# Reading a minibinder's interface with carbonic anhydrase

The surface we are looking at is one face of a helix in the carbonic anhydrase of Lignipirellula cremea, together with the strands and loops beside it. A 91-residue minibinder covers it with a sheet, a helix and connecting loops.

The target sequence: MFAVMQNTGLRPLEQVQEQASSIASRGSRPASLWWTCADDVWDSALESITPERSAIRLSTPRLKGPEAIVQVQEALDYSVQDIGVQHLVLCGHSRCSGLHSAPKTASNSDAHVNPLVRGVMRREKENRDAQSALLQNLRLIADCSTVANAVAAGTLTLHAIFYLAESGVFLRFDEVGSKFVSFD

The starting binder: SNGLKPLRKLEMLVDNKDLGIKFILILELLDDLKNGNFIVRVRIFSMKGKEMYSDKQIFEDEKEARATFENVKSGLIKHHGDNATIKITDF

In silico complex, binder last:
């Protein structure tokens, strides 16, 4: 269970440091870092799947692209090197502003399709695109030297989860199948 | 529900292998008795029954609504292909 933390405008490093101190004051040790967007969907959704009292939530407005990595680099280095977290979990959700790309022009194959069909198709594409963006970000993080060294040393494991906020369903990335699957 | 009389319904159980989820899609042709209109409505539900998506088109003419329902039905069946199990009901 996370300590309840509203997005207070704290910088990423300060978010990590404050929570690590709070966990330590309760007699626990931080074991995992959960990187999420700033949307309040996460305030209750993560409780059902996170380790008790040992998880730090890192919240940022943006999860996509190299600039998101730059934004959190200091916090990641501190979490991995100084705290020694064993798990780094990237968390995305459906219709997430932090993973959202600008709408693309509809393809020619969609031009004659009824708007109701196009809406269903677009919803599914948006979810697929958000899942892909999360995985791309995971790959970018895996290439950071601090993270790469810890993974190679066997001290850090990377994970990705995707939350379907409309339905309350969690998916996890299964590396064997190279796709998201139900959490169960 | 209130004042909506079903005329025709498509139910799809979709196993979306690319997204790793299953869901239920309901396409309805409805007589909107209160407003004197006809509605073609698509809704998507999780396997637990939670509504995840909804959209509709409204028509004054029943024939136009029925033709639209059939066009949307065909598009949805084509889109989901082998991933869908379907049931069609006339009322």
């Amino acid at each position: 269970m996370f300590a309840v933390m509203q997005n207070t405008g704290l910088r990423p490093l300060e978010q990590v440091q404050e929570q690590a101190s709070s966990i330590a004051s309760r007699g626990s040790r931080p074991a995992s870092l959960w990187w999420t967007c700033a949307d309040d969907v996460w305030d209750s959704a993560l409780e059902s799947i996170t380790p008790e009292r040992s998880a730090i939530r890192l919240s940022t407005p943006r999860l996509k692209g190299p600039e998101a990595i730059v934004q959190v680099q200091e916090a990641l280095d501190y979490s991995v090197q100084d705290i020694g977290v064993q798990h780094l979990v990237l968390c995305g959700h459906s219709r997430c502003s932090g993973l959202h790309s600008a709408p693309k022009t509809a393809s020619n194959s969609d031009a004659h399709v009824n708007p109701l069909v196009r809406g269903v198709m677009r919803r599914e594409k948006e979810n697929r695109d958000a899942q892909s963006a999360l995985l791309q970000n995971l790959r970018l993080i895996a290439d950071c030297s601090t993270v790469a060294n810890a993974v190679a040393a066997g001290t850090l494991t990377l994970h990705a989860i995707f939350y379907l906020a409309e339905s309350g369903v969690f998916l996890r990335f299964d590396e064997v199948g190279s796709k998201f699957v139900s959490f169960d | 529900s209130n004042g909506l009389k079903p005329l025709r319904k498509l139910e799809m159980l979709v196993d979306n292998k690319d997204l790793g989820i299953k869901f239920i899609l309901i396409l309805e042709l409805l007589d909107d008795l209160k407003n004197g209109n006809f509605i073609v409505r698509v809704r998507i539900f999780s396997m637990k029954g939670k509504e995840m998506y909804s959209d509709k088109q409204i028509f004054e003419d029943e024939k136009e609504a029925r033709a639209t329902f059939e066009n949307v039905k065909s598009g949805l069946i084509k889109h989901h292909g082998d991933n869908a199990t379907i049931k069609i009901t006339d009322f």

Nothing here is measured: the structures are computed, and each change in binding reflects how a structure prediction model rates that variant's interface. Mutations are always in the binder, and each design is compared with the parent sequence, the best one so far.

## Design 1

Asp18Tyr + Phe23His + Val72Phe makes the binder far less likely to bind, by the model. No reliable pose emerges, so we have only the old contacts to go on. Loop residue Asp18 forms a salt bridge with the target's Arg128, strand residue Phe23 grazes its Glu124, and helix residue Val72 fits against its Asn114, Leu116 and Val117. Losing the charge or crowding that fit could each hurt.

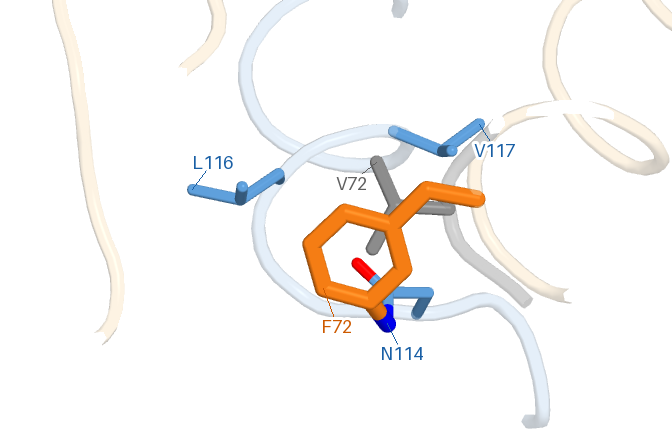
Val72Phe beside the target's Asn114, Leu116 and Val117, with the old side chain gray, the new one orange and target residues blue. Throughout, dashed lines are the polar contacts of just the one model drawn; the text goes by what most predictions agree on, which may be fewer bonds.

## Design 2

With Leu19Tyr, the model finds binding more likely. Leucine lies against the target's Glu124, Asn127 and Arg128; tyrosine rests on Arg128 and Gln131, and its backbone hydrogen-bonds to Gln131. The binder's Phe23 and His80 now pack on Glu124, although Ile21 leaves the target's Leu171. The loop seems better seated, and this becomes the parent sequence.

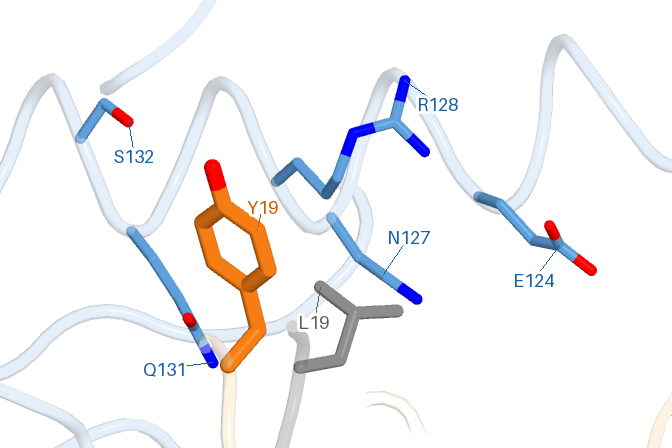
Leu19Tyr with the target's Glu124, Asn127, Arg128 and Gln131.

## Design 3

Tyr19Leu + Gly36Asn + Asn71Glu is predicted to be much less likely to bind. Leu19 keeps the target's Arg128 but loses Gln131, and the binder's Ile21 comes off the target's Leu164. Glu71, in the binder's helix, presses more closely on the target's Asn114, while strand position 36 has no lasting contact either way. We cannot divide the blame.

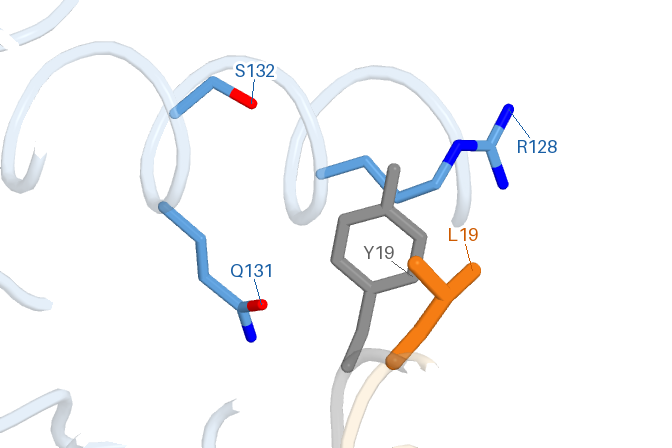
Tyr19Leu near the target's Arg128 and Gln131.

## Design 4

His80Leu leaves the predicted chance of binding about the same. This helix histidine packs on the target's Glu124 and hydrogen-bonds to it, whereas leucine only brushes Val120. The binder's His79 also loses its bond to Glu124, and Ile21 its contact with the target's Leu164. Apparently these are dispensable here. The parent sequence stays.

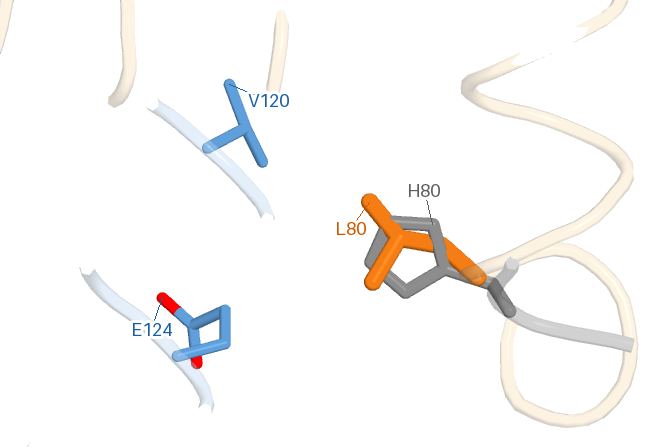
His80Leu beside the target's Val120 and Glu124.

## Design 5

Asp55Phe lowers the likelihood of binding, by the model. Aspartate, on the binder's sheet, sits against the target's Leu116; the ring lies instead on Gly119, Val120 and Arg123. Meanwhile the binder's Val42, Ile44 and Ile21 lose their packing on Leu116, Val120 and Leu164, respectively. The added bulk probably props the sheet away from the target.

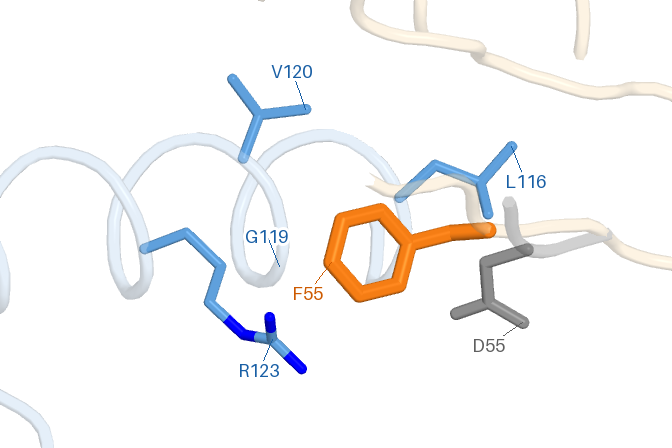
Asp55Phe among the target's Leu116, Gly119, Val120 and Arg123.

## Design 6

For Tyr19Leu + Phe38Tyr + Asn71Glu, the model again judges binding less likely. Leu19 holds only the target's Arg128, Glu71 leans on its Asn114, and strand position 38 makes no stable contact before or after. The binder's Lys50 also gives up its hydrogen bond to the backbone of the target's Glu166, so both loops appear less well anchored.

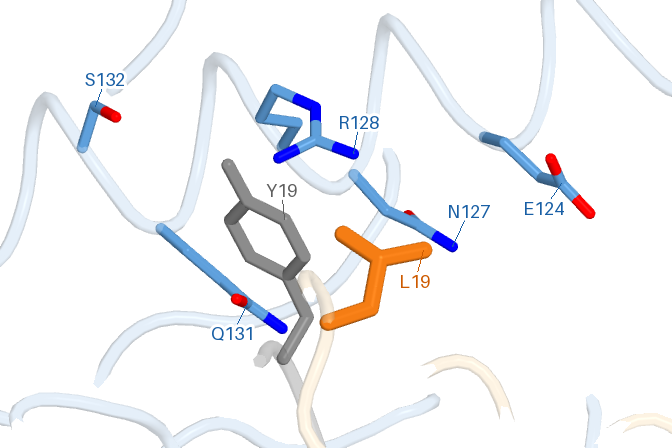
Tyr19Leu with the target's Glu124, Asn127, Arg128 and Gln131.

## Design 7

Tyr19Trp + Lys50Arg + Met52Gln is far less likely to bind, the model says. Tryptophan preserves tyrosine's contacts, but Arg50 loses the bond to the target's Glu166 and merely grazes Gly168. Strand residue Met52 packs on the target's Arg123, Glu166 and Ser167; glutamine hydrogen-bonds to Arg123 and the Glu166 backbone but leaves Ser167. The binder's Ile21 slips off Leu164 too. New hydrogen bonds evidently need not mean a better design.

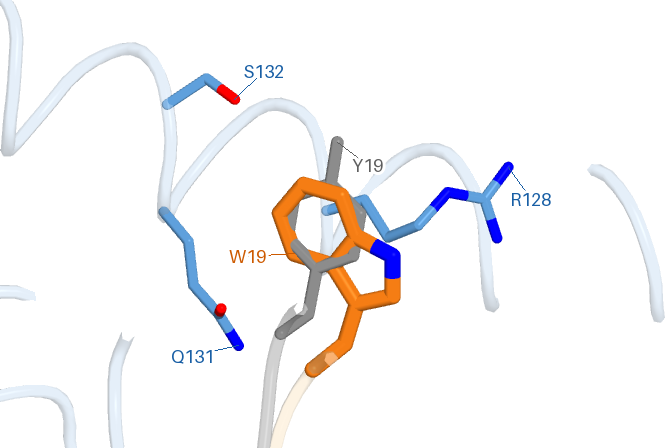
Tyr19Trp next to the target's Arg128 and Gln131.

## Design 8

After Tyr19Asn + Leu76Asp + His79Ile, the modelled chance of binding drops sharply, and there is no dependable pose. In the parent sequence, the binder's Leu76 covers the target's Val117 and Val120, and His79 meets its Met121 and Glu124. Burying aspartate against valines is a plausible culprit, but shrinking residue 19 and removing His79's hydrogen bond could also contribute.

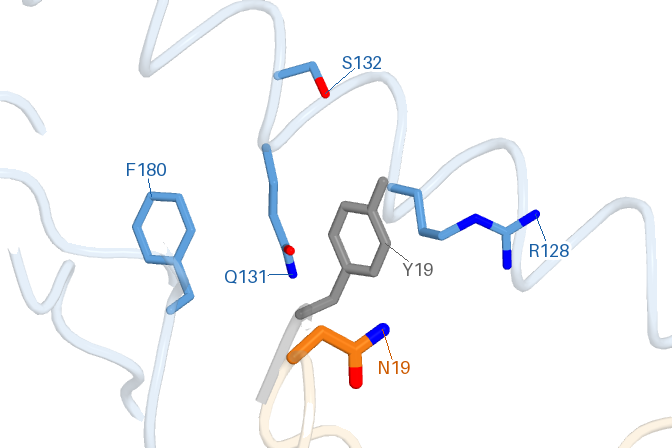
Tyr19Asn near the target's Arg128, Gln131 and Phe180.

## Design 9

Tyr19Leu + Lys63Asp + Asn71Glu comes out much less likely to bind in the model. Leu19 keeps its packing on the target's Arg128 and its backbone bond to Gln131. Glu71 again meets Asn114, and helix position 63 has no steady contact. The binder's Phe23 and His80 lose packing on Glu124, and Lys50 loses its bond to Glu166. Designs 3, 6 and 9 share Tyr19Leu + Asn71Glu, which makes the pair suspect without separating the two.

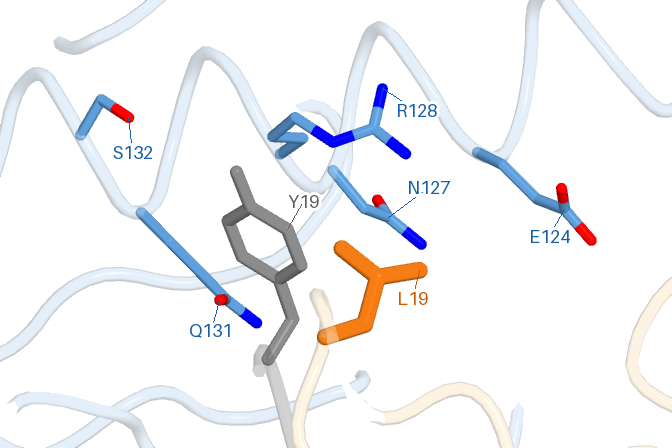
Tyr19Leu beside the target's Glu124, Asn127, Arg128 and Gln131.

## Design 10

Tyr19Leu + Phe23Tyr + His80Leu is more likely to bind, by the model. This time leucine keeps all of tyrosine's contacts with the target's Arg128 and Gln131. Tyr23 and Leu80 only skim Val120 and Glu124, while the binder's Asn16 gains a hydrogen bond to Glu124 and Ile21 settles on Asn127. The gain may come from this rearrangement, though no single mutation can claim it. This is the new parent sequence.

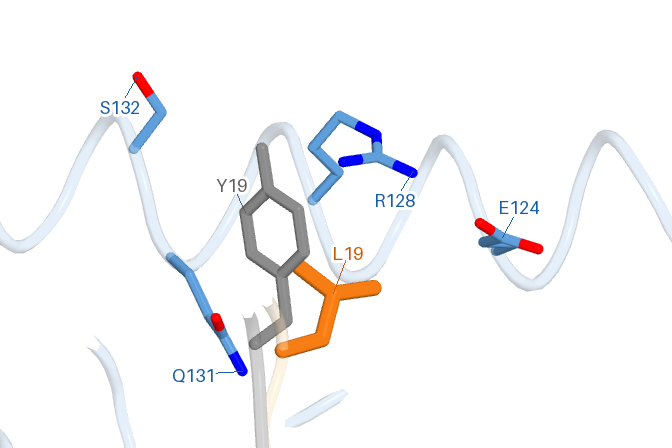
Tyr19Leu with the target's Glu124, Arg128 and Gln131.

## Design 11

Lys50Arg makes binding neither more nor less likely in the model. Arginine, also long and positive, keeps the hydrogen bond to the backbone of the target's Glu166. It and the binder's Ser46 add packing on Ser167, to no clear benefit. So arginine alone is unlikely to explain design 7. We keep lysine.

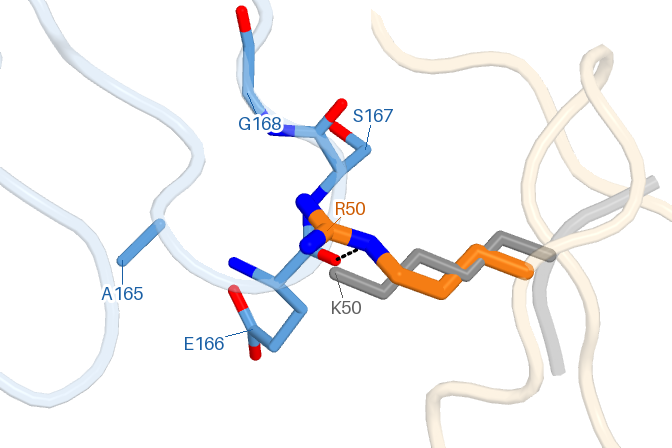
Lys50Arg along the target's Ala165, Glu166, Ser167 and Gly168.

## Design 12

The model rates Lys17Glu + Asp18His + Gly20Ala far less likely to bind. These positions only lightly touch the target, around Leu171, Lys179 and Phe180, before and after. Nearby, the binder's Asn16 loses its bond to Glu124 as Tyr23 gains one, and Ile21 leaves Asn127 and Leu164. Perhaps the turn changes shape, since glycine allows backbone angles that alanine resists.

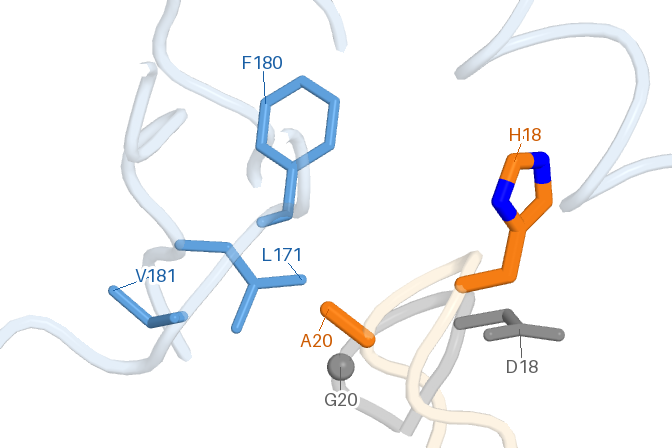
Gly20Ala + Asp18His near the target's Leu171, Phe180 and Val181.

## Design 13

Tyr23Trp brings a large fall in the predicted likelihood of binding. Where tyrosine only skims the target, tryptophan packs on Arg123 and Glu124. But the binder's Asn16 and Lys50 lose their hydrogen bonds to Glu124 and Glu166, and Ile21 loses Leu164. The larger ring seems to win its contacts by displacing its neighbours.

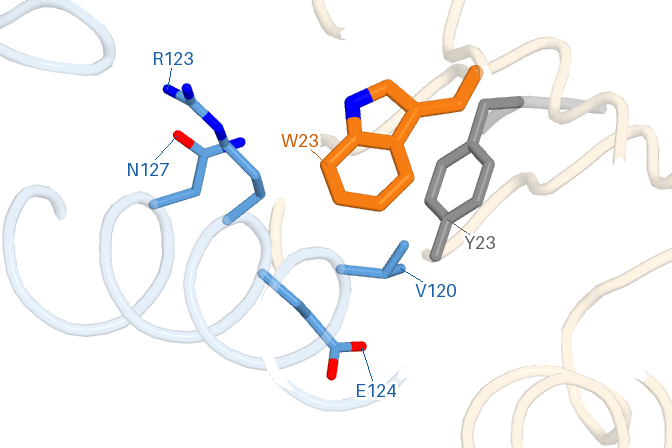
Tyr23Trp among the target's Val120, Arg123, Glu124 and Asn127.

## Design 14

With Tyr53Asp, the binder is about as likely to bind as before, by the model. This strand position trades ring packing on the target's Gly119 and Arg123 for a salt bridge with Arg123. The binder's Ser46 and Leu80 also gain packing on Ser167 and Val120. An arginine can suit either a ring or an acid, which may explain the tie. Tyrosine stays.

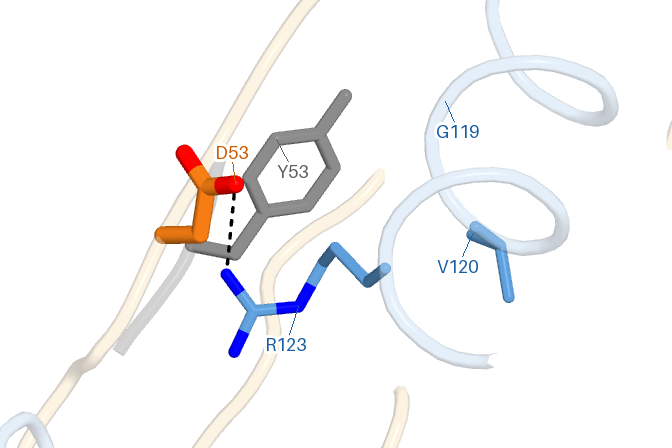
Tyr53Asp beside the target's Gly119, Val120 and Arg123.

## Design 15

Gly20Val + Tyr53Trp + Gly75Arg leaves the binder much less likely to bind, according to the model. Each larger side chain gains contact with the target: Val20 on Leu171, Trp53 on Val120, and helix residue Arg75 on Val117. The binder's Tyr23 also bonds to Glu124, and Ser46 meets Glu166. However, Lys50 loses its bond to Glu166, Met52 leaves Ser167, and Val72 leaves Leu116. The combined bulk probably shifts the binder.

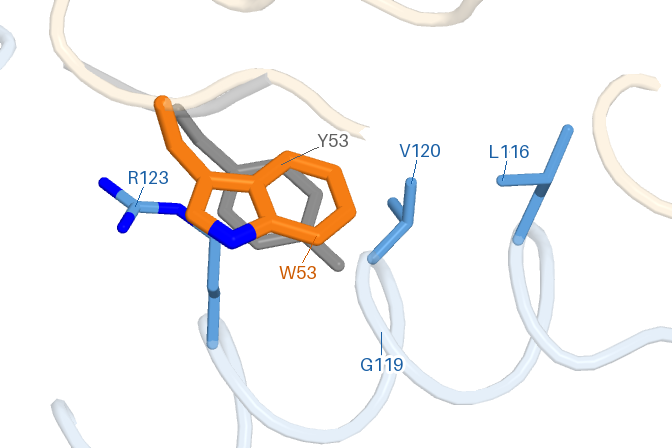
Tyr53Trp with the target's Leu116, Gly119, Val120 and Arg123, the old binder laid onto the new pose.

## What this target wants

The best overall is design 10, with a confidently predicted interface and, by the model, a far greater likelihood of binding than the start. Because position 19 returns to leucine, the net change is just Phe23Tyr + His80Leu.

The final binder: SNGLKPLRKLEMLVDNKDLGIKYILILELLDDLKNGNFIVRVRIFSMKGKEMYSDKQIFEDEKEARATFENVKSGLIKHLGDNATIKITDF

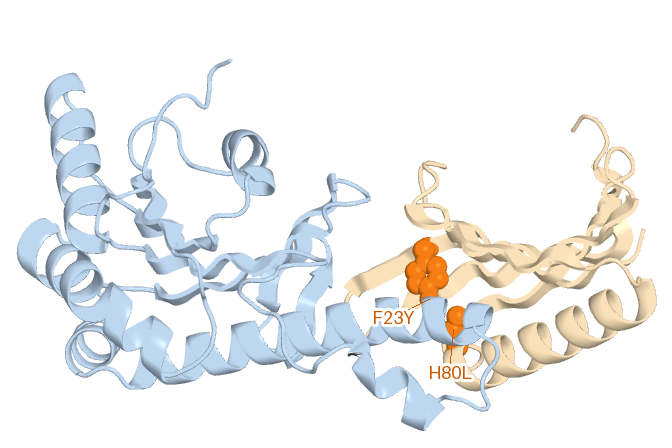
The whole final complex, with the target pale blue, the binder pale orange and side chains that differ from the start as orange spheres.

The predictions favor compact hydrophobic side chains over the target's Leu116, Val117 and Val120, supplied by the binder's Leu25, Val40, Val42, Val72 and Leu76, though none is tested alone. Further along, they favor leucine or tyrosine at binder position 19, depending on context, against the target's Arg128 and Gln131, with Ile21 on Asn127 and Leu164.

Polar partners complete the modelled interface: the binder's Asn16 and His79 for Glu124, Gln57 for Asn114, and lysine or arginine at 50 for the Glu166 backbone, with Met52 packed alongside. Facing the target's Arg123, binder position 53 accepts tyrosine or aspartate.

The predictions argue against phenylalanine at binder position 55 and tryptophan at 23. More tentatively, since these come only in combinations, they discourage replacing Gly20, Glu71 paired with Leu19, and a charge at 76. Above all, they favor preserving the existing fit over adding bulk to reach new contacts.